User: Which surface does this nanobody cover on its target, a GntR family transcriptional regulator from Bacillota?

Target sequence: MNIFLSNLSGKSLYEQIYEQIKQQILEGTLSAGAALPTIRGLAKDLKISVITTARAYSDLERDGFIYSVVGKGSFVSERNQEFVSRQNRSEMRENIQKAVQIARRMNMTRQDFREFVEEVAEGEQWKD

Starting nanobody: EVQLVESGGGLVQAGGSLRLSCVASGITFFLDLAAWYRQPPGNERDWVATIDDDKTEYADSVKGRFTVSRDNAKNTLYLQMNSLEPEDTATYYCWDADEGIWGQGTLVTVSS

Predicted complex (target, then binder):
């Protein structure tokens, strides 16, 4: 597991840890069932506060990316269809929100935006 | 069996105070690294406060009003909540980082 922290990213340290572990899980670099470092061990290796690392781990567990086994540590969660669907829906919501922000900056009406979304969607192949 | 049990929730008037407790049972270690989270009705669970031995950190929304503390002799984590506001209404959960376990939650309702 590789974590790279940057003061230039504009994101808090716990947010960087969260996103990098999440991305490695979703990409398959961290396999389902793999053990994560302990919170204290990772904090020591990264030379950051234990509280920062703990926030990242608790947020990953809240979101279903990792689970804990009493006395054994934290592990990468199994990917199932419901989990994958929830993650895909969350990503889609985020991208749509960004598109809405751009559309508002362009002074588009809500109807203009709907028509543009349909135009973009018509350029793609869809499953019937 | 290892478990965390929260208590001390209830109905309180705005401006009031409550003290929540989280008792760890079946554990042979102290709650050295532990946290409080809360889940407002219809919302996701949000971080409230963390204690690591003597160090504490708080969410901006509760700084100066909430205090986390620990009694190692009783294996108990506390959250003292003062100057409560309706926005503090939530189910409060404790979390032990070393074992990765959550309590069942205790409901706090703050009326205006």
């Amino acid at each position: 597991m590789n974590i790279f922290l940057s003061n230039l990213s504009g994101k808090s340290l716990y947010e960087q840890i969260y996103e990098q572990i999440k991305q490695q899980i979703l990409e398959g670099t961290l396999s389902a069932g793999a053990a994560l470092p302990t919170i204290r061990g990772l904090a020591k290796d990264l030379k950051i506060s234990v509280i920062t690392t703990a926030r990242a781990y608790s947020d990953l567990e809240r979101d279903g990316f990792i689970y804990s086994v009493v006395g054994k540590g934290s592990f990468v969660s199994e990917r199932n269809q419901e989990f994958v669907s929830r993650q895909n829906r969350s990503e889609m919501r985020e991208n749509i929100q960004k598109a809405v922000q751009i559309a508002r900056r362009m002074n588009m009406t809500r109807q203009d935006f709907r028509e543009f979304v349909e135009e973009v969607a018509e350029g793609e192949q869809w499953k019937d | 069996e290892v478990q965390l049990v929260e208590s001390g929730g209830g109905l309180v008037q705005a401006g009031g105070s409550l003290r929540l407790s989280c008792v760890a049972s079946g554990i042979t270690f102290f709650l050295d690294l532990a946290a409080w989270y809360r889940q407002p009705p219809g919302n996701e669970r949000d971080w409230v406060a963390t204690i690591d031995d003597d160090k504490t950190e708080y969410a901006d929304s509760v700084k100066g009003r909430f205090t986390v503390s620990r009694d190692n002799a009783k294996n108990t984590l506390y959250l003292q909540m003062n100057s409560l506001e309706p926005e503090d209404t939530a189910t409060y959960y404790c979390w032990d980082a070393d074992e990765g376990i959550w309590g069942q939650g205790t409901l706090v309702t703050v009326s205006s």

Model: It covers a mostly helical patch. The target's Val50, Ile51 and Ala54 offer a nonpolar surface, with Arg40 nearby, and the helix continues through Arg55, Ser58 and Arg62. Beside it lie strands and a loop running from Ser68 to Ser74. Numbering is sequential along each chain, with no antibody scheme. All structures and binding effects here are computed, not measured.

User: What happens to the nanobody with glutamate in place of Leu33, isoleucine in place of Glu57 and tryptophan in place of Ala97?

Model: This mutant is a far poorer predicted binder than the start, and has no reliable pose. Originally Leu33, in CDR1, rests on the target's Val50 and Ala54, Glu57 in CDR2 lies against Ile51, and Ala97 in CDR3 grazes Ile39. Charge on a nonpolar patch or bulk in a tight space could be responsible, but the mutations cannot be separated here.

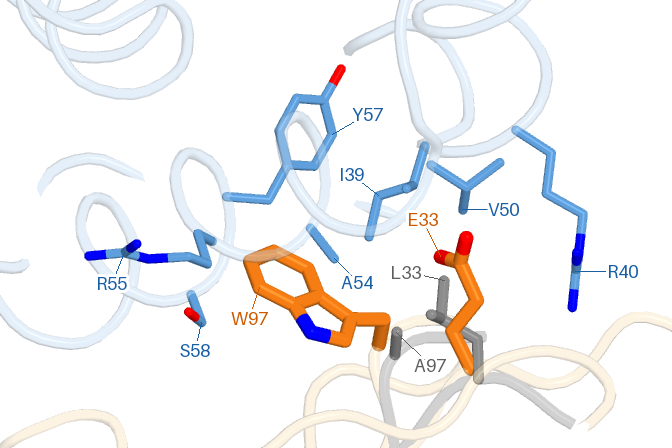
Glutamate in place of Leu33 and tryptophan in place of Ala97, overlaid on the earlier pose near target Ile39, Val50 and Ala54, with old side chains gray, new ones orange and target residues blue. Throughout, dashed lines are the polar contacts of just the one model drawn; a bond that most other predictions lack is treated as absent in the text.

User: And serine in place of Glu57, alone?

Model: Predicted affinity is much lower. Glutamate lies against the target's Ile51, whereas the serine mutant cannot be placed with confidence. Serine gives up both length and negative charge, and either might matter.

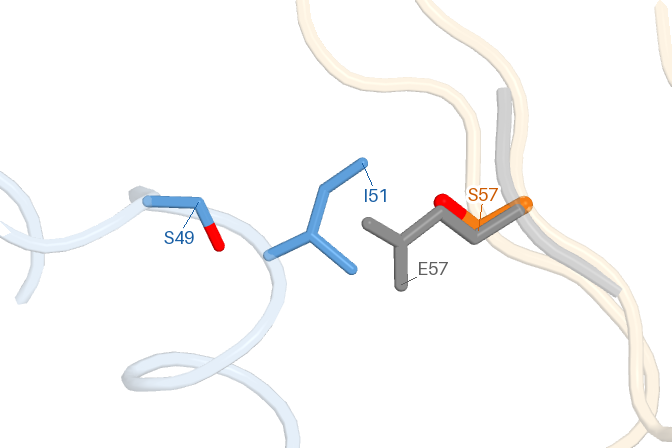
Serine in place of Glu57, overlaid on the earlier pose near target Ser49 and Ile51.

User: What about phenylalanine in place of Trp95?

Model: It is expected to hurt badly. This CDR3 tryptophan covers the target's Ala54 and Ser58, and no dependable pose emerges with phenylalanine. The smaller ring, which also lacks a hydrogen-bond donor, may be unable to do the same job.

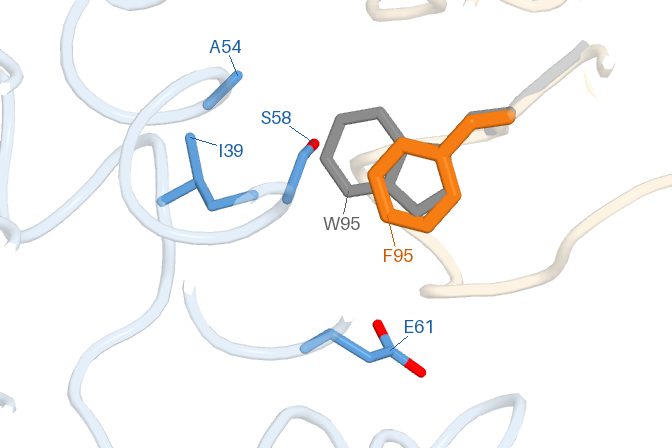
Phenylalanine in place of Trp95, with target Ile39, Ala54, Ser58 and Glu61.

User: How does tyrosine in place of Leu33 fare?

Model: It underperforms the start in silico by a wide margin. Leucine fits against the target's Val50 and Ala54, while tyrosine leaves the binding mode unresolved. A long, rigid ring with a hydroxyl probably suits that spot less well than a compact aliphatic group.

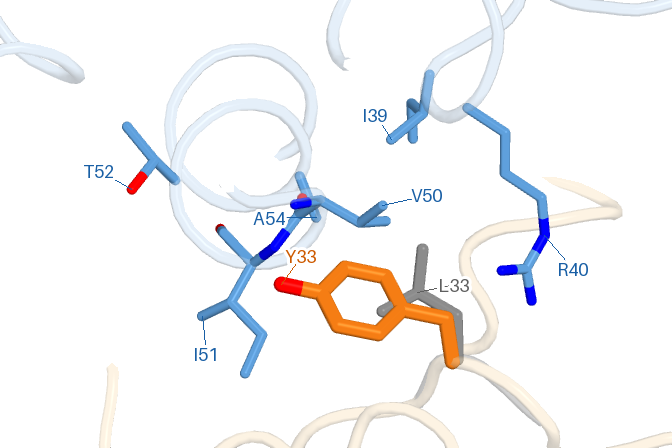
Tyrosine in place of Leu33, overlaid on the earlier pose near target Val50, Ile51 and Ala54.

User: Suppose we put asparagine in place of Leu33, tyrosine in place of Asp52 and glutamate in place of Asp98?

Model: The predicted effect is strongly negative, with no trustworthy pose. Besides replacing the leucine, this alters both aspartates that form salt bridges with the target's Arg40: Asp98 in CDR3 and Asp52 in CDR2, which also touches Val50 and Ile51. No single mutation can be blamed, and the starting design remains the current lead.

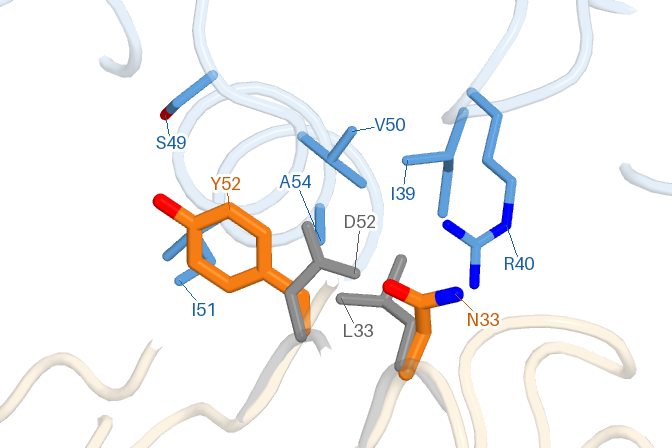
Tyrosine in place of Asp52 and asparagine in place of Leu33, overlaid on the earlier pose near target Arg40, Val50 and Ile51.

User: What does aspartate in place of Glu57 do?

Model: Predicted affinity is essentially unchanged, so the mutation is not kept. Aspartate still meets the target's Ile51. Elsewhere, the binder's Leu33 reaches Ile39 and its Trp95 hydrogen-bonds to Glu61, without net benefit. Since a shorter acid is tolerated and serine is not, the charge may be what counts, although the contact with Ile51 does not explain why.

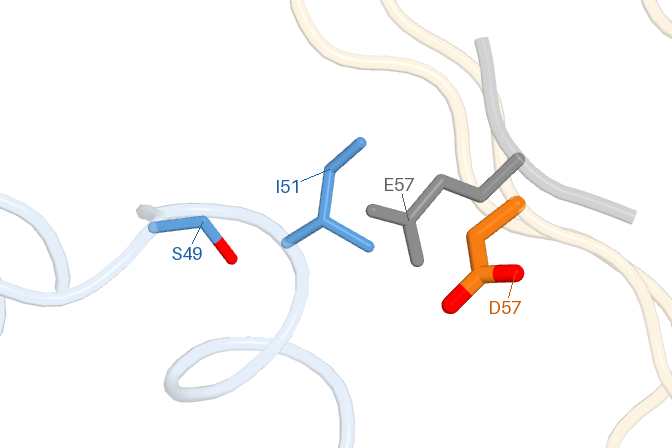
Aspartate in place of Glu57, with target Ser49 and Ile51.

User: And phenylalanine in place of the nanobody's Thr50?

Model: That mutant is a better predicted binder and becomes the current lead. Threonine at this CDR2 position reaches only the target's Ile51, while phenylalanine spreads across Ile51, Ala54 and Arg55. The ring plausibly buries more of the helix face, outweighing a lost contact between the binder's Asp52 and the target's Val50.

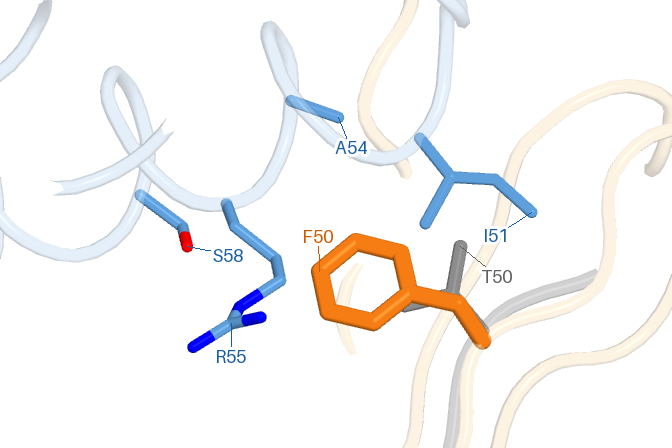
Phenylalanine in place of Thr50, with target Ile51, Ala54, Arg55 and Ser58.

User: On that background, how about alanine in place of Ile101?

Model: The predicted effect is about neutral, and the current lead keeps isoleucine. Either side chain at this CDR3 position touches the target's Val70, and the mutant adds a backbone-to-backbone hydrogen bond between the binder's Glu99 and the target's Gly71. Isoleucine's extra bulk seems dispensable.

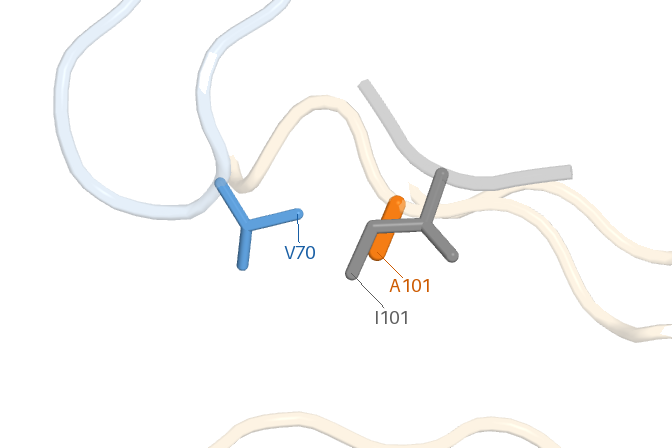
Alanine in place of Ile101, with target Val70.

User: What comes of lysine in place of Asp52?

Model: It is expected to hurt severely. Asp52 sits against the target's Ile51 in the current lead, and the lysine mutant finds no convincing pose. The aspartate pairs with Arg40 in the starting model, so a positive charge here is probably repelled by that arginine.

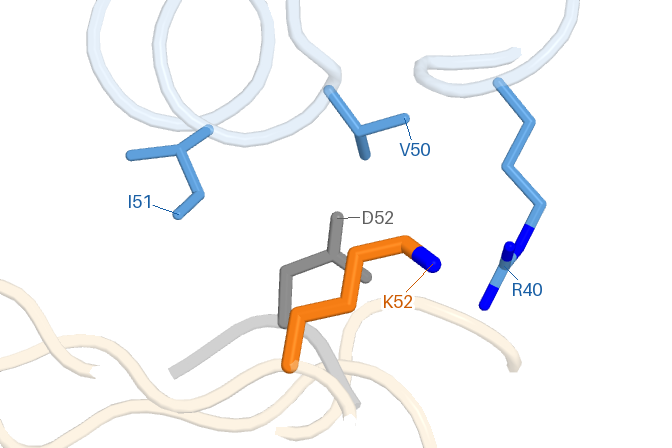
Lysine in place of Asp52, with target Arg40, Val50 and Ile51.

User: Take aspartate in place of Thr28, glutamate in place of Asp32 and asparagine in place of Glu99. What then?

Model: Together they outperform the current lead in silico, and all three are carried forward. In CDR1, position 28 has no lasting target contact with either residue, and position 32 only skims Arg40 before and after. In CDR3, Glu99 hydrogen-bonds to the backbone of the target's Gly71, whereas asparagine just brushes Val69, Val70 and Gly71. These contacts do not account for the gain, and no one mutation can take the credit.

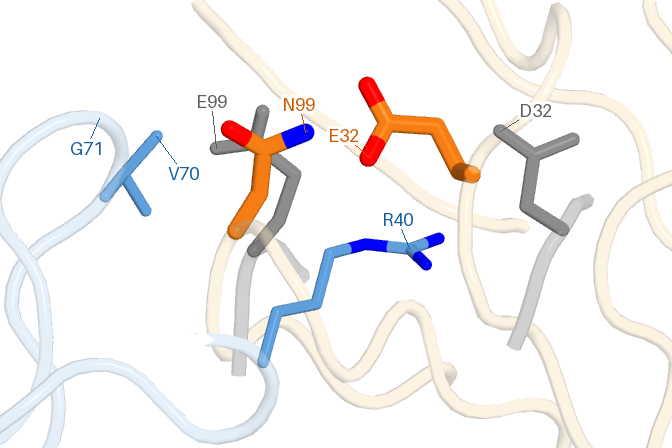
Asparagine in place of Glu99 and glutamate in place of Asp32, with target Arg40, Val70 and Gly71.

User: What about tyrosine in place of Trp95?

Model: Predicted affinity is lower, so tryptophan stays. Tyrosine keeps the contact with the target's Ser58 but loses Ala54, although the binder's Asp52 regains Val50. As with phenylalanine, a single ring seems too small to replace the indole.

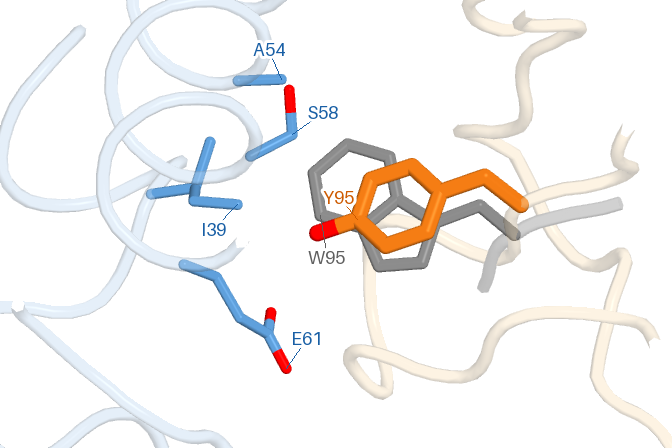
Tyrosine in place of Trp95, with target Ile39, Ala54, Ser58 and Glu61.

User: And tryptophan in place of Asn99?

Model: This is a poorer predicted binder, and the current lead stands. Where asparagine only brushes the target's loop, tryptophan lies against Val70 and Gly71 and makes a backbone-to-backbone hydrogen bond with Gly71. The contacts do not explain the loss, which shows that touching more of the target need not improve a design.

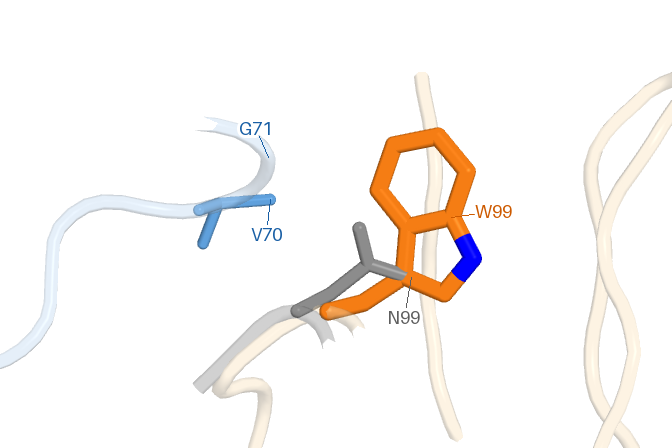
Tryptophan in place of Asn99, with target Val70 and Gly71.

User: How does leucine in place of Gly100 compare?

Model: It is expected to help, and the mutant becomes the current lead. Glycine in this part of CDR3 scarcely reaches the target's Ser68, but leucine settles against Ser68 and Gly73. It probably fills space over these small strand residues, and may also make the binder's loop less floppy.

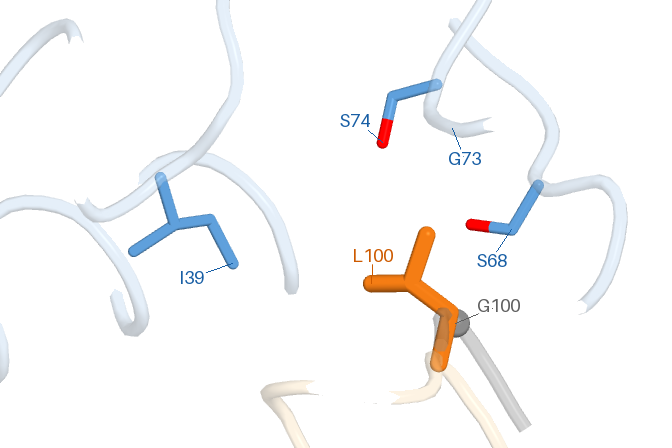
Leucine in place of Gly100, with target Ile39, Ser68, Gly73 and Ser74.

User: What happens with histidine in place of Trp95?

Model: The predicted effect is negative, so it is not adopted. Histidine trades tryptophan's packing on the target's Ala54 and Ser58 for a hydrogen bond to Ser58, while the binder's framework Tyr37 loses both its hydrogen bond and its packing with that serine. The binder's Asn99 gains a backbone hydrogen bond to Ser68, its Leu100 reaches the target's Tyr57 and Glu61, and its Asp46 is no longer near the like-charged Asp59. These shifts apparently fail to make up for the broad indole.

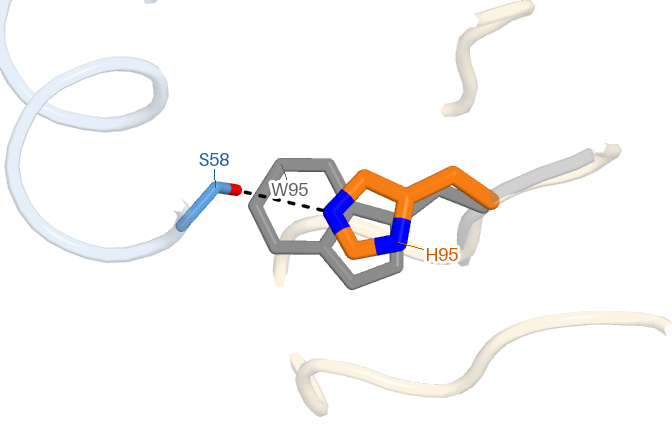
Histidine in place of Trp95 beside target Ser58, with the old binder overlaid on the new pose.

User: And glutamate in place of Leu33, by itself?

Model: The mutant underperforms heavily in silico. Leucine contacts the target's Val50 in the current lead, and glutamate yields no credible pose. Burying a charge against valine is probably costly. Taken with tyrosine, this suggests that the position needs both nonpolar character and modest size.

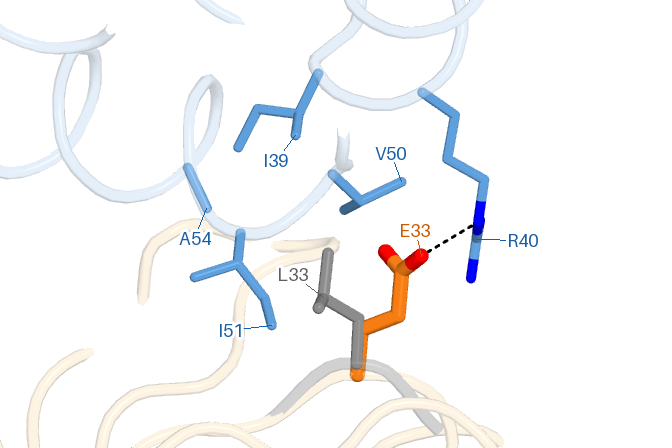
Glutamate in place of Leu33, with target Ile39, Arg40, Val50, Ile51 and Ala54.

User: What about tyrosine in place of Asp98?

Model: Predicted affinity is far lower. Aspartate forms a salt bridge with the target's Arg40, while tyrosine makes no persistent contact, and the binder's Glu44 also stops packing against Arg62. Losing the charge pair is the likeliest cause.

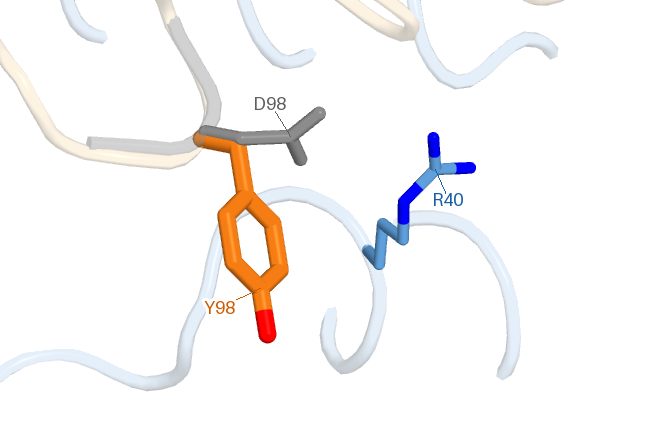
Tyrosine in place of Asp98, with target Arg40.

User: Which design comes out best overall?

Model: The one with aspartate in place of Thr28, glutamate in place of Asp32, phenylalanine in place of Thr50, asparagine in place of Glu99 and leucine in place of Gly100. It is a far better predicted binder than the start, though its modelled interface is only moderately confident.

Its sequence: EVQLVESGGGLVQAGGSLRLSCVASGIDFFLELAAWYRQPPGNERDWVAFIDDDKTEYADSVKGRFTVSRDNAKNTLYLQMNSLEPEDTATYYCWDADNLIWGQGTLVTVSS

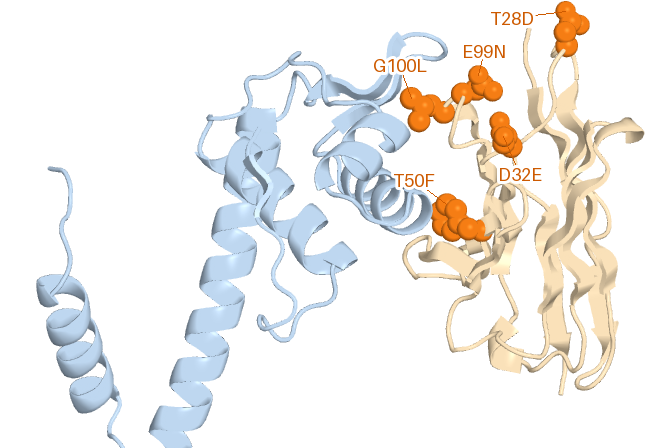
The whole final complex, with the target pale blue, the binder pale orange and side chains that differ from the start as orange spheres.

User: So what does this target want from a binder?

Model: The predictions favor close nonpolar cover of the helix: binder Leu33 on target Val50, Phe50 across Ile51, Ala54 and Arg55, and Trp95 over Ala54 and Ser58. They favor aspartates at binder positions 52 and 98 to pair with Arg40, and either acid at 57. Leu100 suits the target's Ser68 and Gly73, while position 101 tolerates isoleucine or alanine against Val70. In the framework, Tyr37 meets the target's Ser58, Trp47 meets Arg55, and Glu44 and Arg45 engage Arg62, though none of these is tested by mutation.

They argue against glutamate or tyrosine at binder position 33, a positive charge at 52, serine at 57, smaller rings at 95, trading the acid at 98 for tyrosine, and tryptophan at 99.